# Mutating a minibinder against a mycobacterial oxoglutarate dehydrogenase

Our target was a segment of oxoglutarate dehydrogenase (succinyl-transferring), an enzyme of central metabolism, from Mycobacterium.

The target sequence: MSEIKDFTEIKFRSVLEEPTYEDGIGDRSKVRRVLLTSGKLYYELAARKAKDHRDDIAIVRIEQLAPLPRRRLRETLDRYPSVDQYFWVQEEPANQGAWPRFGLELPELLPDKLTGLKRISRRAMSAPSSGSSKVHAVEQQEIIDLAFG

The starting minibinder, 90 residues long: QNERSSKIVKNYHNVGLEMFKDTLEQIKHNGPEGALGVLQNFKNILEDILERLERYKGNPEAHRYKKIIEKILKIVEDLQRIYRALKEAQ

A model of the two together, with the target as the first chain:
């Protein structure tokens, strides 16, 4: 029987945990807050978690946005037995990005866990035509501060 | 069952109210064309919420929330008329 090594096989994962929990090093029982996100925002959140040593916060990425991966999401969230706060974190304001759909769908998909789901996003009062990289950086930092506040 | 559906429809209503507040803030900081875009996006969201609430029409709270969301939709439509008039005056 021949086995193909996992690192040589392309494998799609619809929901991803942080490496520390997949490797068995991190203690899932210490986690009180889960940040649900997608895409590259994960890396900024992970960097802040590491900087602040926040073992009470886990970051879970949803990579398959349509359809939402109910089974994989439930399996993943069930691994965190002590969580009492769930946030969807996105860079876009509330009326953009995934929140108009996910704020409605996620609590319906997993009502026992996600009825209390809250949103963290860019402020609605941001000037939409501003090209200032300084303003964008401040707004991005505010999102990160809220996620870890 | 009834408790689960009540939590779901309450969440639809709460998301709608949250976005109403954000929409009102956004239109304050836009010219008429930008405000119309924001309002149209929010109208589409409200229509989605109404469609979802209809799936729970056996729940009395869904009916109550649907009426509230319909009132908000009417306000949005009135605001669209105002901003169209402002755009035409330019």
């Amino acid at each position: 029987m021949s086995e193909i090594k996992d690192f040589t096989e392309i494998k799609f994962r619809s929901v991803l945990e942080e490496p520390t929990y997949e490797d068995g090093i991190g203690d899932r029982s210490k986690v009180r807050r889960v940040l649900l996100t997608s895409g590259k925002l994960y890396y900024e959140l992970a960097a802040r978690k590491a900087k602040d040593h926040r073992d009470d916060i886990a970051i879970v990425r949803i990579e398959q946005l349509a359809p939402l991966p109910r089974r994989r999401l439930r399996e993943t969230l069930d691994r965190y037995p002590s969580v009492d706060q769930y946030f969807w974190v996105q860079e876009e304001p509330a009326n953009q990005g995934a929140w108009p759909r996910f704020g409605l769908e996620l609590p319906e998909l997993l009502p026992d866990k996600l009825t209390g789901l809250k949103r963290i996003s860019r402020r609605a009062m941001s000037a939409p035509s501003s090209g200032s990289s300084k303003v964008h950086a401040v707004e991005q930092q505010e999102i990160i501060d809220l996620a870890f506040g | 069952q009834n408790e689960r559906s009540s939590k779901i429809v309450k969440n639809y209503h709460n998301v709608g109210l949250e976005m109403f507040k954000d929409t009102l803030e956004q239109i304050k900081h836009n010219g008429p064309e930008g405000a119309l875009g924001v309002l149209q996006n929010f109208k589409n969201i409200l229509e989605d919420i109404l469609e979802r609430l209809e799936r729970y029409k056996g729940n009395p709270e869904a009916h109550r929330y649907k009426k509230i969301i319909e009132k908000i939709l009417k306000i949005v439509e009135d605001l669209q008329r105002i901003y169209r008039a402002l755009k035409e005056a330019q």

The site centred on a helical stretch of the target, from Trp99 to Glu108, flanked by loops and by Arg119 on a strand. The binder lay against it with its first two helices. Any residue we meet numbered above 90 belongs to the target, and the rest to the binder.

All structures and binding changes here were predicted by computation, not observed in experiments. A script chose the mutations, each time starting from the best design so far, which I'll call the working design.

## Asparagine 11 to aspartate, tyrosine 12 to arginine

On the binder's first helix, Asn11 hydrogen-bonded to the target's Gly103 backbone and touched Pro107. Tyr12 rested on Leu104 and hydrogen-bonded to Glu108.

When this pair was examined, predicted binding was greatly diminished, so we kept the starting design. No reliable pose emerged. Aspartate cannot donate a hydrogen bond as asparagine does, and arginine lacks tyrosine's ring, so either could have been responsible.

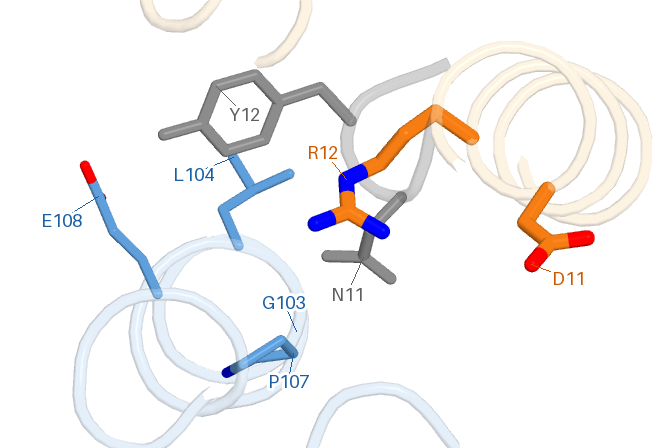
Asparagine 11 to aspartate and tyrosine 12 to arginine, overlaid on the earlier pose, with old side chains gray, new ones orange, and target Gly103, Leu104, Pro107 and Glu108 blue. Throughout, dashed lines are the polar contacts of just the one model drawn; some don't hold up in repeat predictions, and the text doesn't count them.

## Isoleucine 8 to leucine

Ile8 lay against the target's Glu108. The mutant was predicted to associate more readily, and it became the working design.

Leu8 reached Pro107 as well as Glu108, and Tyr12 settled against Glu108, although Tyr56 lost its hydrogen bond there. Moving the side chain's branch outward probably improved the fit.

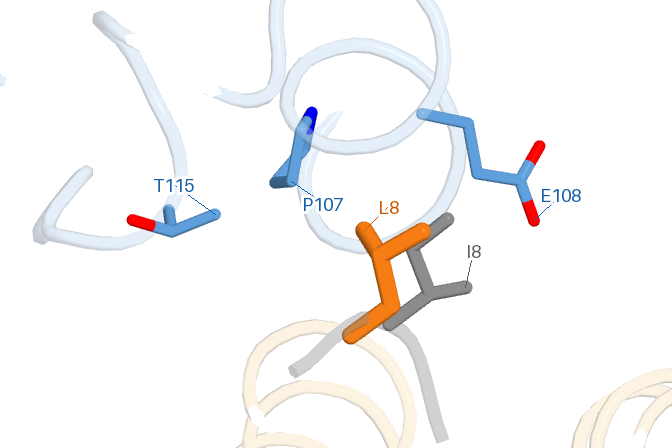
Isoleucine 8 to leucine, beside target Pro107, Glu108 and Thr115.

## Leucine 8 to histidine, histidine 29 to leucine, arginine 52 to alanine

Leu8 touched Pro107 and Glu108, and His29 grazed Met125. From the second helix, Arg52 leaned on Leu104 and formed salt bridges with Glu105 and Glu108.

When these mutations went in, predicted affinity fell sharply, and they were dropped. The binder had no convincing placement. Removing arginine from two acidic partners was a plausible cause, though not an isolated one.

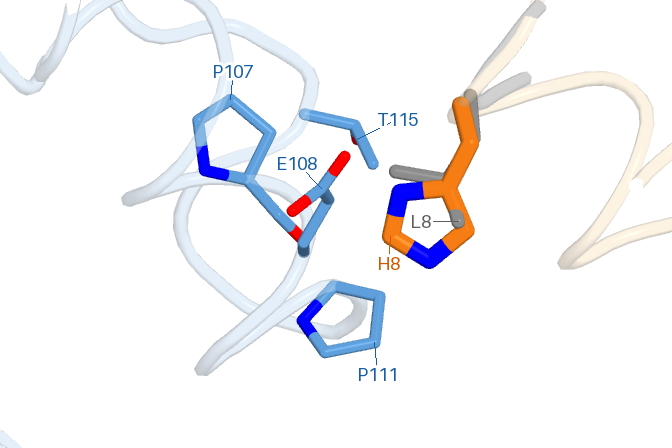
Leucine 8 to histidine, overlaid on the earlier pose near target Pro107 and Glu108.

## Leucine 8 to arginine

Here's what replacing only Leu8, the neighbour of Pro107 and Glu108, did: it lowered predicted affinity, so leucine stayed.

Arg8 still touched Glu108, but formed no salt bridge and lost Pro107. That loss apparently outweighed new contacts from Asp22 to Ala94 and Asn95.

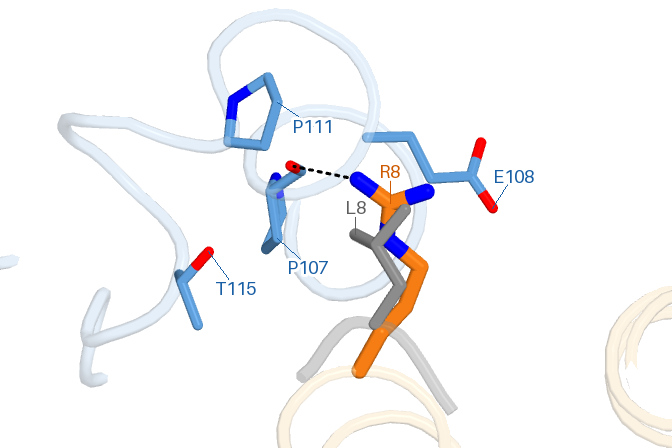
Leucine 8 to arginine, with target Pro107, Glu108, Pro111 and Thr115.

## Arginine 4 to isoleucine, aspartate 22 to serine

Arg4 sat against the target's Pro111, and Asp22 against Ala124. Modelled binding was enhanced by this pair, and both joined the working design.

Ile4 kept Pro111, while Ser22 touched and hydrogen-bonded to Asn95. Leu8 gained Thr115, Val15 gained Trp99, and Gln26 traded Ala124 for a hydrogen bond to Gln96. A small hydroxyl side chain may have suited the Asn95 loop, but neither mutation was tested alone.

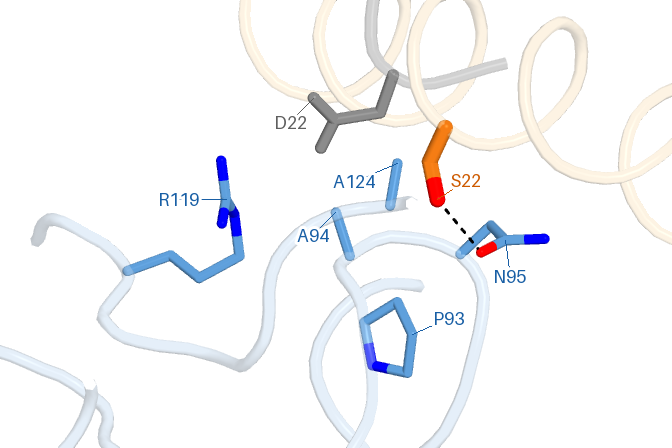
Aspartate 22 to serine, near target Ala94, Asn95 and Ala124.

## Lysine 7 to arginine, arginine 84 to glutamate, leucine 86 to lysine

Lys7 touched Thr115, whereas Arg84 and Leu86, on the third helix, had no lasting target contact. This mutant was expected to associate about as readily as the working design and was not kept.

Arg7 added a hydrogen bond to Thr115, so an extra bond need not bring a net gain.

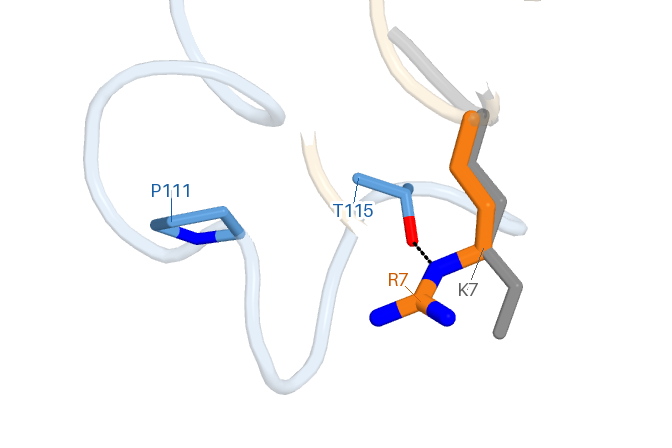
Lysine 7 to arginine, beside target Pro111 and Thr115.

## Asparagine 11 to aspartate, tyrosine 12 to phenylalanine

Asn11 met the Gly103 backbone and Pro107, while Tyr12 lay across Leu104 and hydrogen-bonded to Glu108. With both replaced, computed affinity fell steeply, and we moved on without them.

No dependable pose remained. Both side chains roughly kept their shapes, which points to the lost hydrogen-bond donors, or to a new negative charge near an acidic helix.

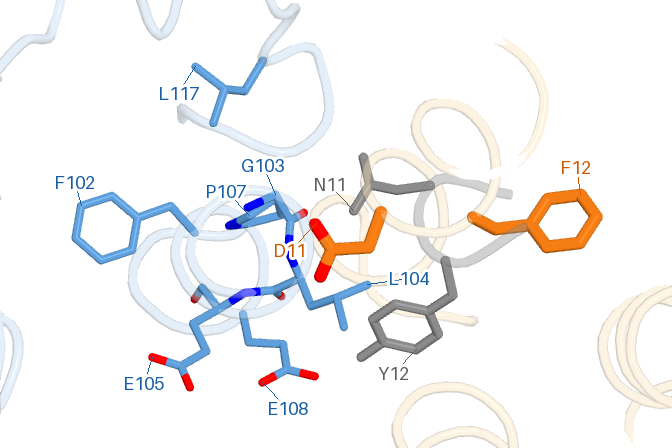
Asparagine 11 to aspartate and tyrosine 12 to phenylalanine, overlaid on the earlier pose near target Gly103, Leu104 and Glu108.

## Leucine 8 to asparagine, valine 15 to phenylalanine, glutamate 18 to tyrosine

Leu8 touched Pro107, Glu108 and Thr115, and Val15 nestled against Trp99, Gly103 and Leu104. Glu18 hydrogen-bonded to Trp99 and formed a salt bridge with Arg119.

Here's what this trio did: it greatly lowered predicted affinity, and was discarded. The pose became uncertain. Two aromatic rings may have crowded the interface, and tyrosine could not replace the salt bridge.

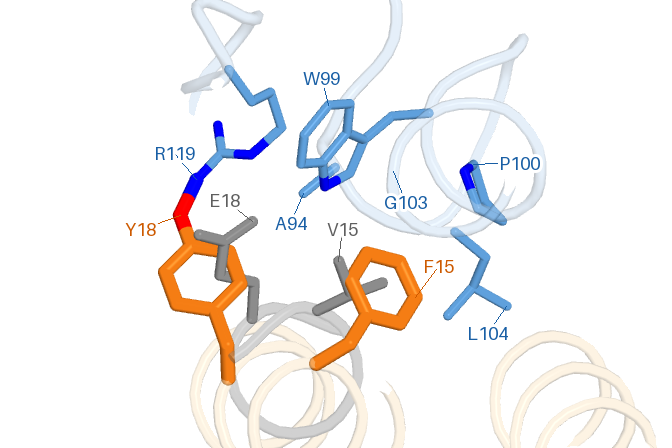
Valine 15 to phenylalanine and glutamate 18 to tyrosine, with target Trp99, Gly103, Leu104 and Arg119.

## Leucine 50 to isoleucine

Leu50, on the second helix, made no consistent target contact. Predicted binding was essentially unaffected by the swap, so leucine stayed. Ile50 also remained off the interface, which was probably why.

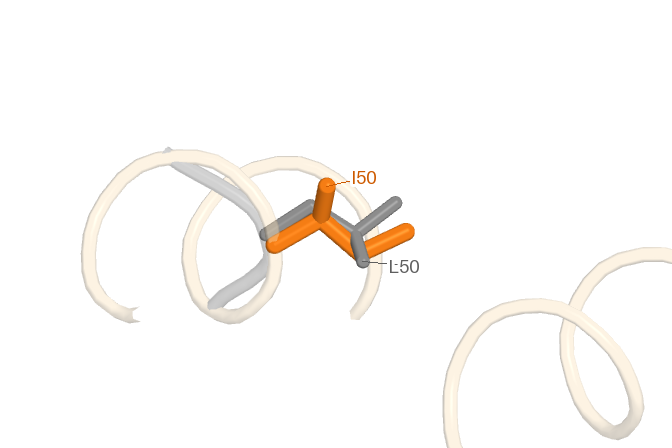
Leucine 50 to isoleucine, with no target residue close enough to draw.

## Leucine 8 to glutamine, glutamine 26 to asparagine, valine 38 to alanine

Leu8 contacted Pro107, Glu108 and Thr115, Gln26 hydrogen-bonded to Asn95 and Gln96, and Val38 brushed Asn95. The mutant was modelled to associate about as readily as the working design, which we retained.

Gln8 kept Pro107 and Glu108 and hydrogen-bonded to the Pro107 backbone. Asn26 held only Asn95, and Ala38 lost contact. Elsewhere, Met19 gained Ala94, while Ile4 lost Pro111, Val15 lost Trp99 and Ser22 lost a bond to Asn95. Gains and losses may have cancelled.

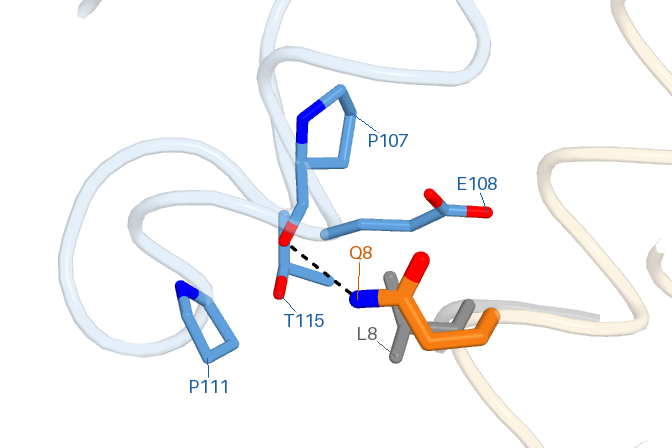
Leucine 8 to glutamine, near target Pro107, Glu108 and Thr115.

## Methionine 19 to valine, glutamate 25 to leucine, arginine 84 to alanine

Met19 lay on Asn95 and Pro100, Glu25 on Ala124 and Met125, and Arg84 off the interface. When these mutations went in, predicted affinity rose, giving a new working design.

Val19 kept both of methionine's partners, Leu25 and Ala84 had no stable contact, and Asn11 slipped off Pro107. These contacts did not explain the gain.

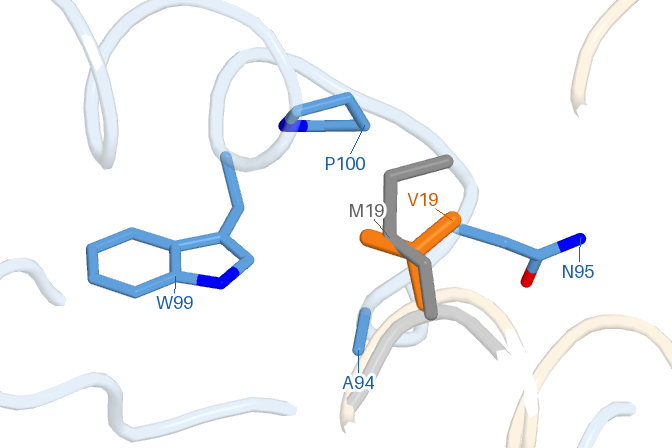
Methionine 19 to valine, beside target Asn95, Trp99 and Pro100.

## Threonine 23 to valine, asparagine 30 to glycine, isoleucine 45 to aspartate

Thr23 skimmed Asn95, Asn30 had no regular target partner, and Ile45 rested on Pro100. Together, the mutations lowered computed affinity drastically and were set aside.

No trustworthy pose was found. A charge against the nonpolar proline ring may have been costly, although glycine could also have loosened the first helix.

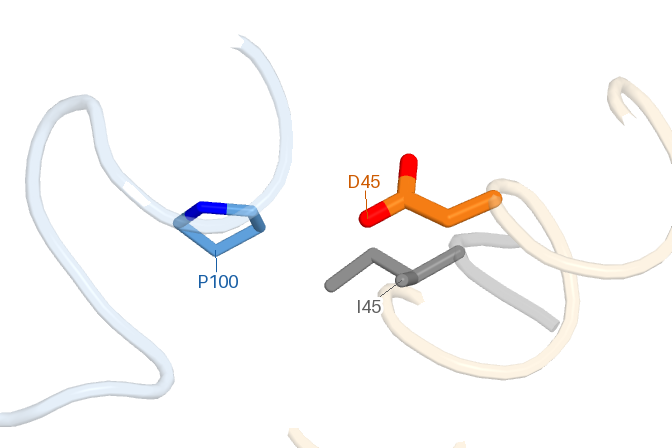
Isoleucine 45 to aspartate, overlaid on the earlier pose beside target Pro100.

## Serine 22 to tryptophan, arginine 55 to histidine

Ser22 fitted against Ala94 and Asn95, hydrogen-bonding to the latter's backbone and side chain. Arg55 formed a salt bridge with Glu108.

Predicted binding was severely diminished by this pair, and neither was kept. The binder's placement was unresolved. Added bulk at the loop or the lost charge pairing could have contributed.

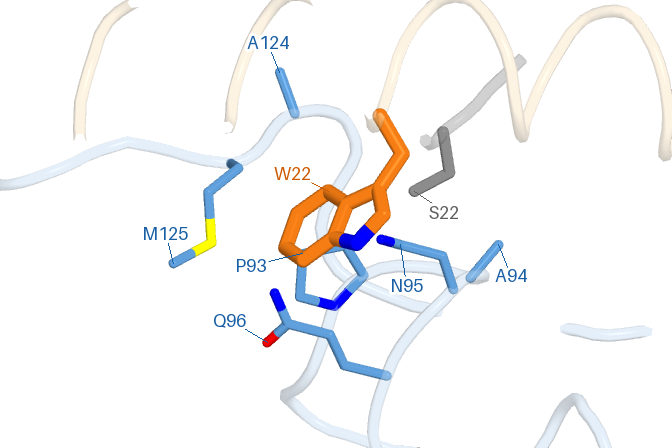
Serine 22 to tryptophan, overlaid on the earlier pose near target Ala94, Asn95 and Gln96.

## Serine 22 to tryptophan

Now only Ser22, the partner of Ala94 and Asn95, changed. This mutant was predicted to associate far less readily, so serine stayed.

The binder adopted a different pose, with Trp22 making no persistent contact. Tryptophan alone was thus enough, probably because it could neither fit against the loop nor reproduce serine's hydrogen bonds.

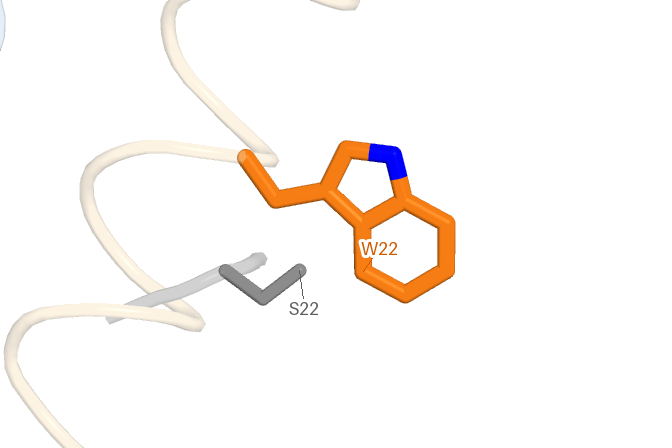
Serine 22 to tryptophan, with the old binder laid onto the mutant's pose and no target residue close enough to draw.

## Histidine 29 to tyrosine, leucine 86 to lysine

His29 only just reached Met125, and Leu86 was off the interface. When both mutations went in, modelled affinity held about level, and the working design stood.

Tyr29 made fuller contact with Met125, while Lys86 found no partner. This edge of the site seemed to offer little.

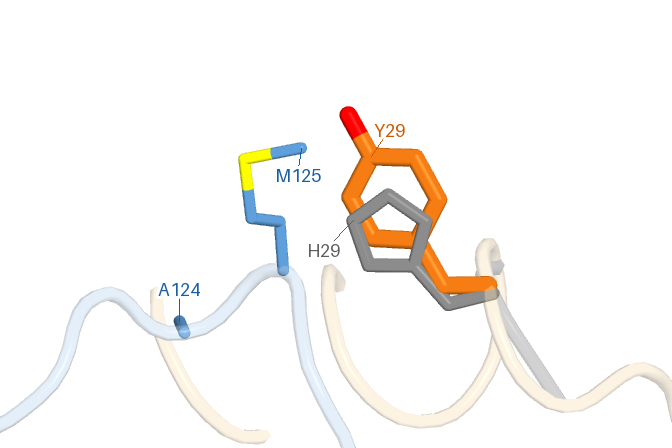
Histidine 29 to tyrosine, beside target Ala124 and Met125.

## Valine 15 to leucine, arginine 52 to glycine

Val15 touched Trp99, Gly103 and Leu104, and Arg52 covered Leu104 while pairing with Glu105 and Glu108. Here's what replacing them did: it lowered predicted affinity by a wide margin, so both originals stayed.

Leu15 added Pro100, but Gly52 lost all of arginine's contacts. Asn11 switched its backbone partner from Gly103 to Thr115, Val19 lost Pro100 and Ser22 lost Ala94, though His29 and Tyr56 gained contacts. The missing salt bridges, a helix nudged by the larger leucine, or both could account for the drop.

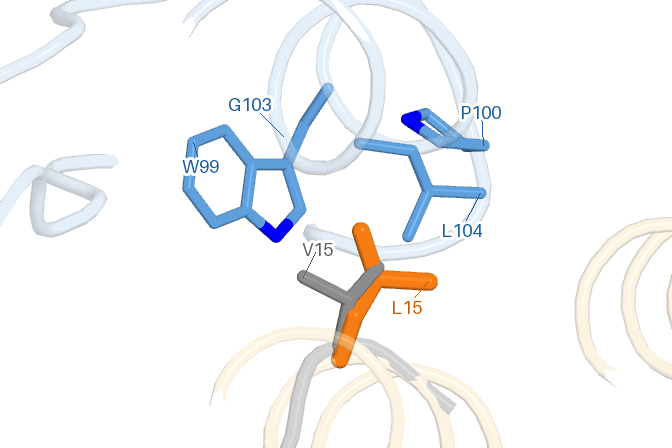
Valine 15 to leucine, among target Trp99, Pro100, Gly103 and Leu104.

## Lysine 7 to arginine, asparagine 11 to histidine, arginine 55 to leucine

Lys7 touched Thr115, Asn11 bonded to the Gly103 backbone, and Arg55 paired with Glu108. Computed binding was greatly diminished by these mutations, and none was carried forward.

There was no clear pose. Since Arg7 had been tolerated earlier, suspicion fell on the bulkier His11 or the lost salt bridge.

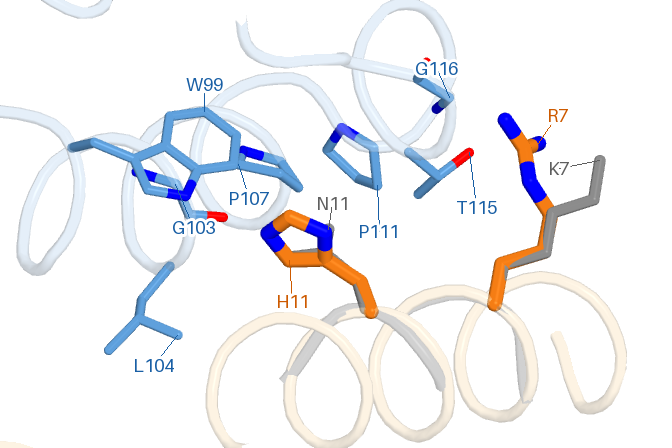
Asparagine 11 to histidine and lysine 7 to arginine, overlaid on the earlier pose near target Gly103, Pro107 and Thr115.

## Isoleucine 49 to valine

Ile49 leaned on the target's Leu104. The mutant was expected to associate about as readily as the working design, so isoleucine remained.

Val49 still reached Leu104, and His29 settled onto Met125. The extra methyl group appeared dispensable.

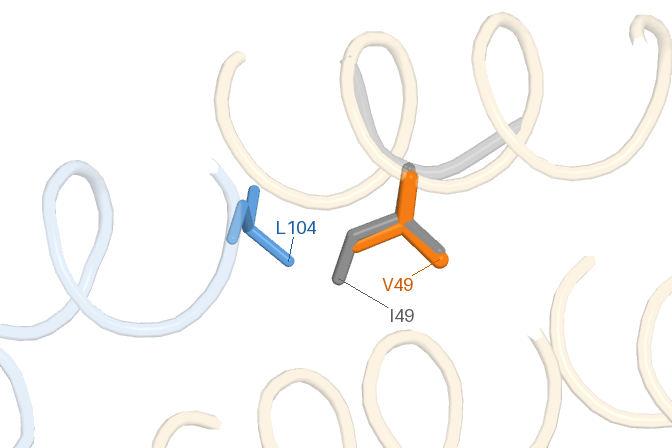
Isoleucine 49 to valine, beside target Leu104.

## Asparagine 11 to tyrosine, tyrosine 12 to arginine, valine 19 to leucine

Asn11 held the Gly103 backbone, Tyr12 engaged Leu104 and Glu108, and Val19 touched Asn95 and Pro100. With these mutations in place, predicted affinity fell a long way, and they were rejected.

No credible pose emerged. Position 19 had accommodated the larger methionine, so disruption at positions 11 and 12 seemed the likelier cause.

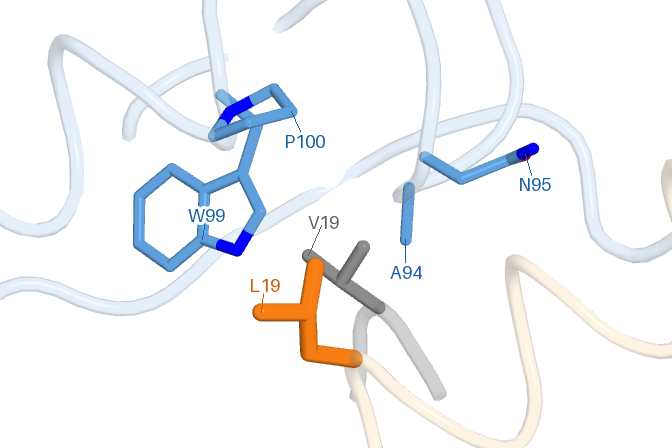
Valine 19 to leucine, overlaid on the earlier pose near target Asn95 and Pro100.

## What this target wants from a binder

The best design carried arginine 4 to isoleucine, isoleucine 8 to leucine, methionine 19 to valine, aspartate 22 to serine, glutamate 25 to leucine and arginine 84 to alanine. It was predicted to bind far better than the start, with a confidently modelled interface.

Its sequence: QNEISSKLVKNYHNVGLEVFKSTLLQIKHNGPEGALGVLQNFKNILEDILERLERYKGNPEAHRYKKIIEKILKIVEDLQRIYAALKEAQ

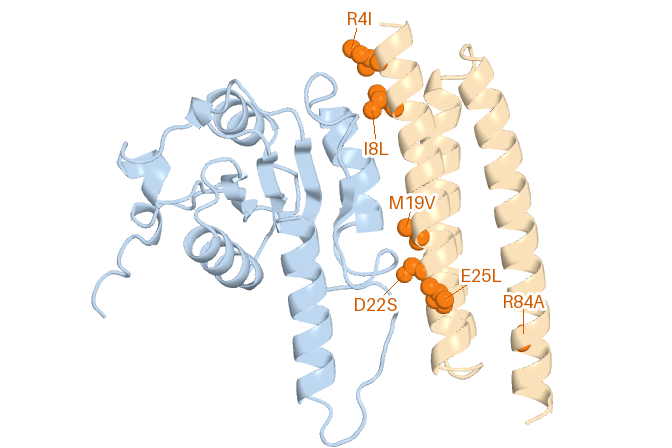
The whole final complex, with the target pale blue, the binder pale orange and side chains that differ from the start as orange spheres.

So what did the predictions favor? On the binder's first helix, they favored Asn11 bonding to the target's Gly103 backbone, Tyr12 spanning Leu104 and Glu108, a compact Val15 over Gly103, and Glu18 meeting Trp99 and Arg119. On the second helix, they favored nonpolar side chains at 45 and 49 against Pro100 and Leu104, and arginines at 52 and 55 facing the acidic patch of Glu105 and Glu108. Most of these positions changed only in combinations, so their individual importance remained an inference.

At position 8, leucine beat both isoleucine and arginine, and glutamine was tolerated in one combination, suggesting that reaching Pro107 mattered. At position 22, the predictions favored a small hydrogen-bonding serine against Asn95.

They argued most directly against tryptophan at 22, and also against combinations that replaced Asn11, enlarged Val15, put a charge at 45 or removed either of those arginines.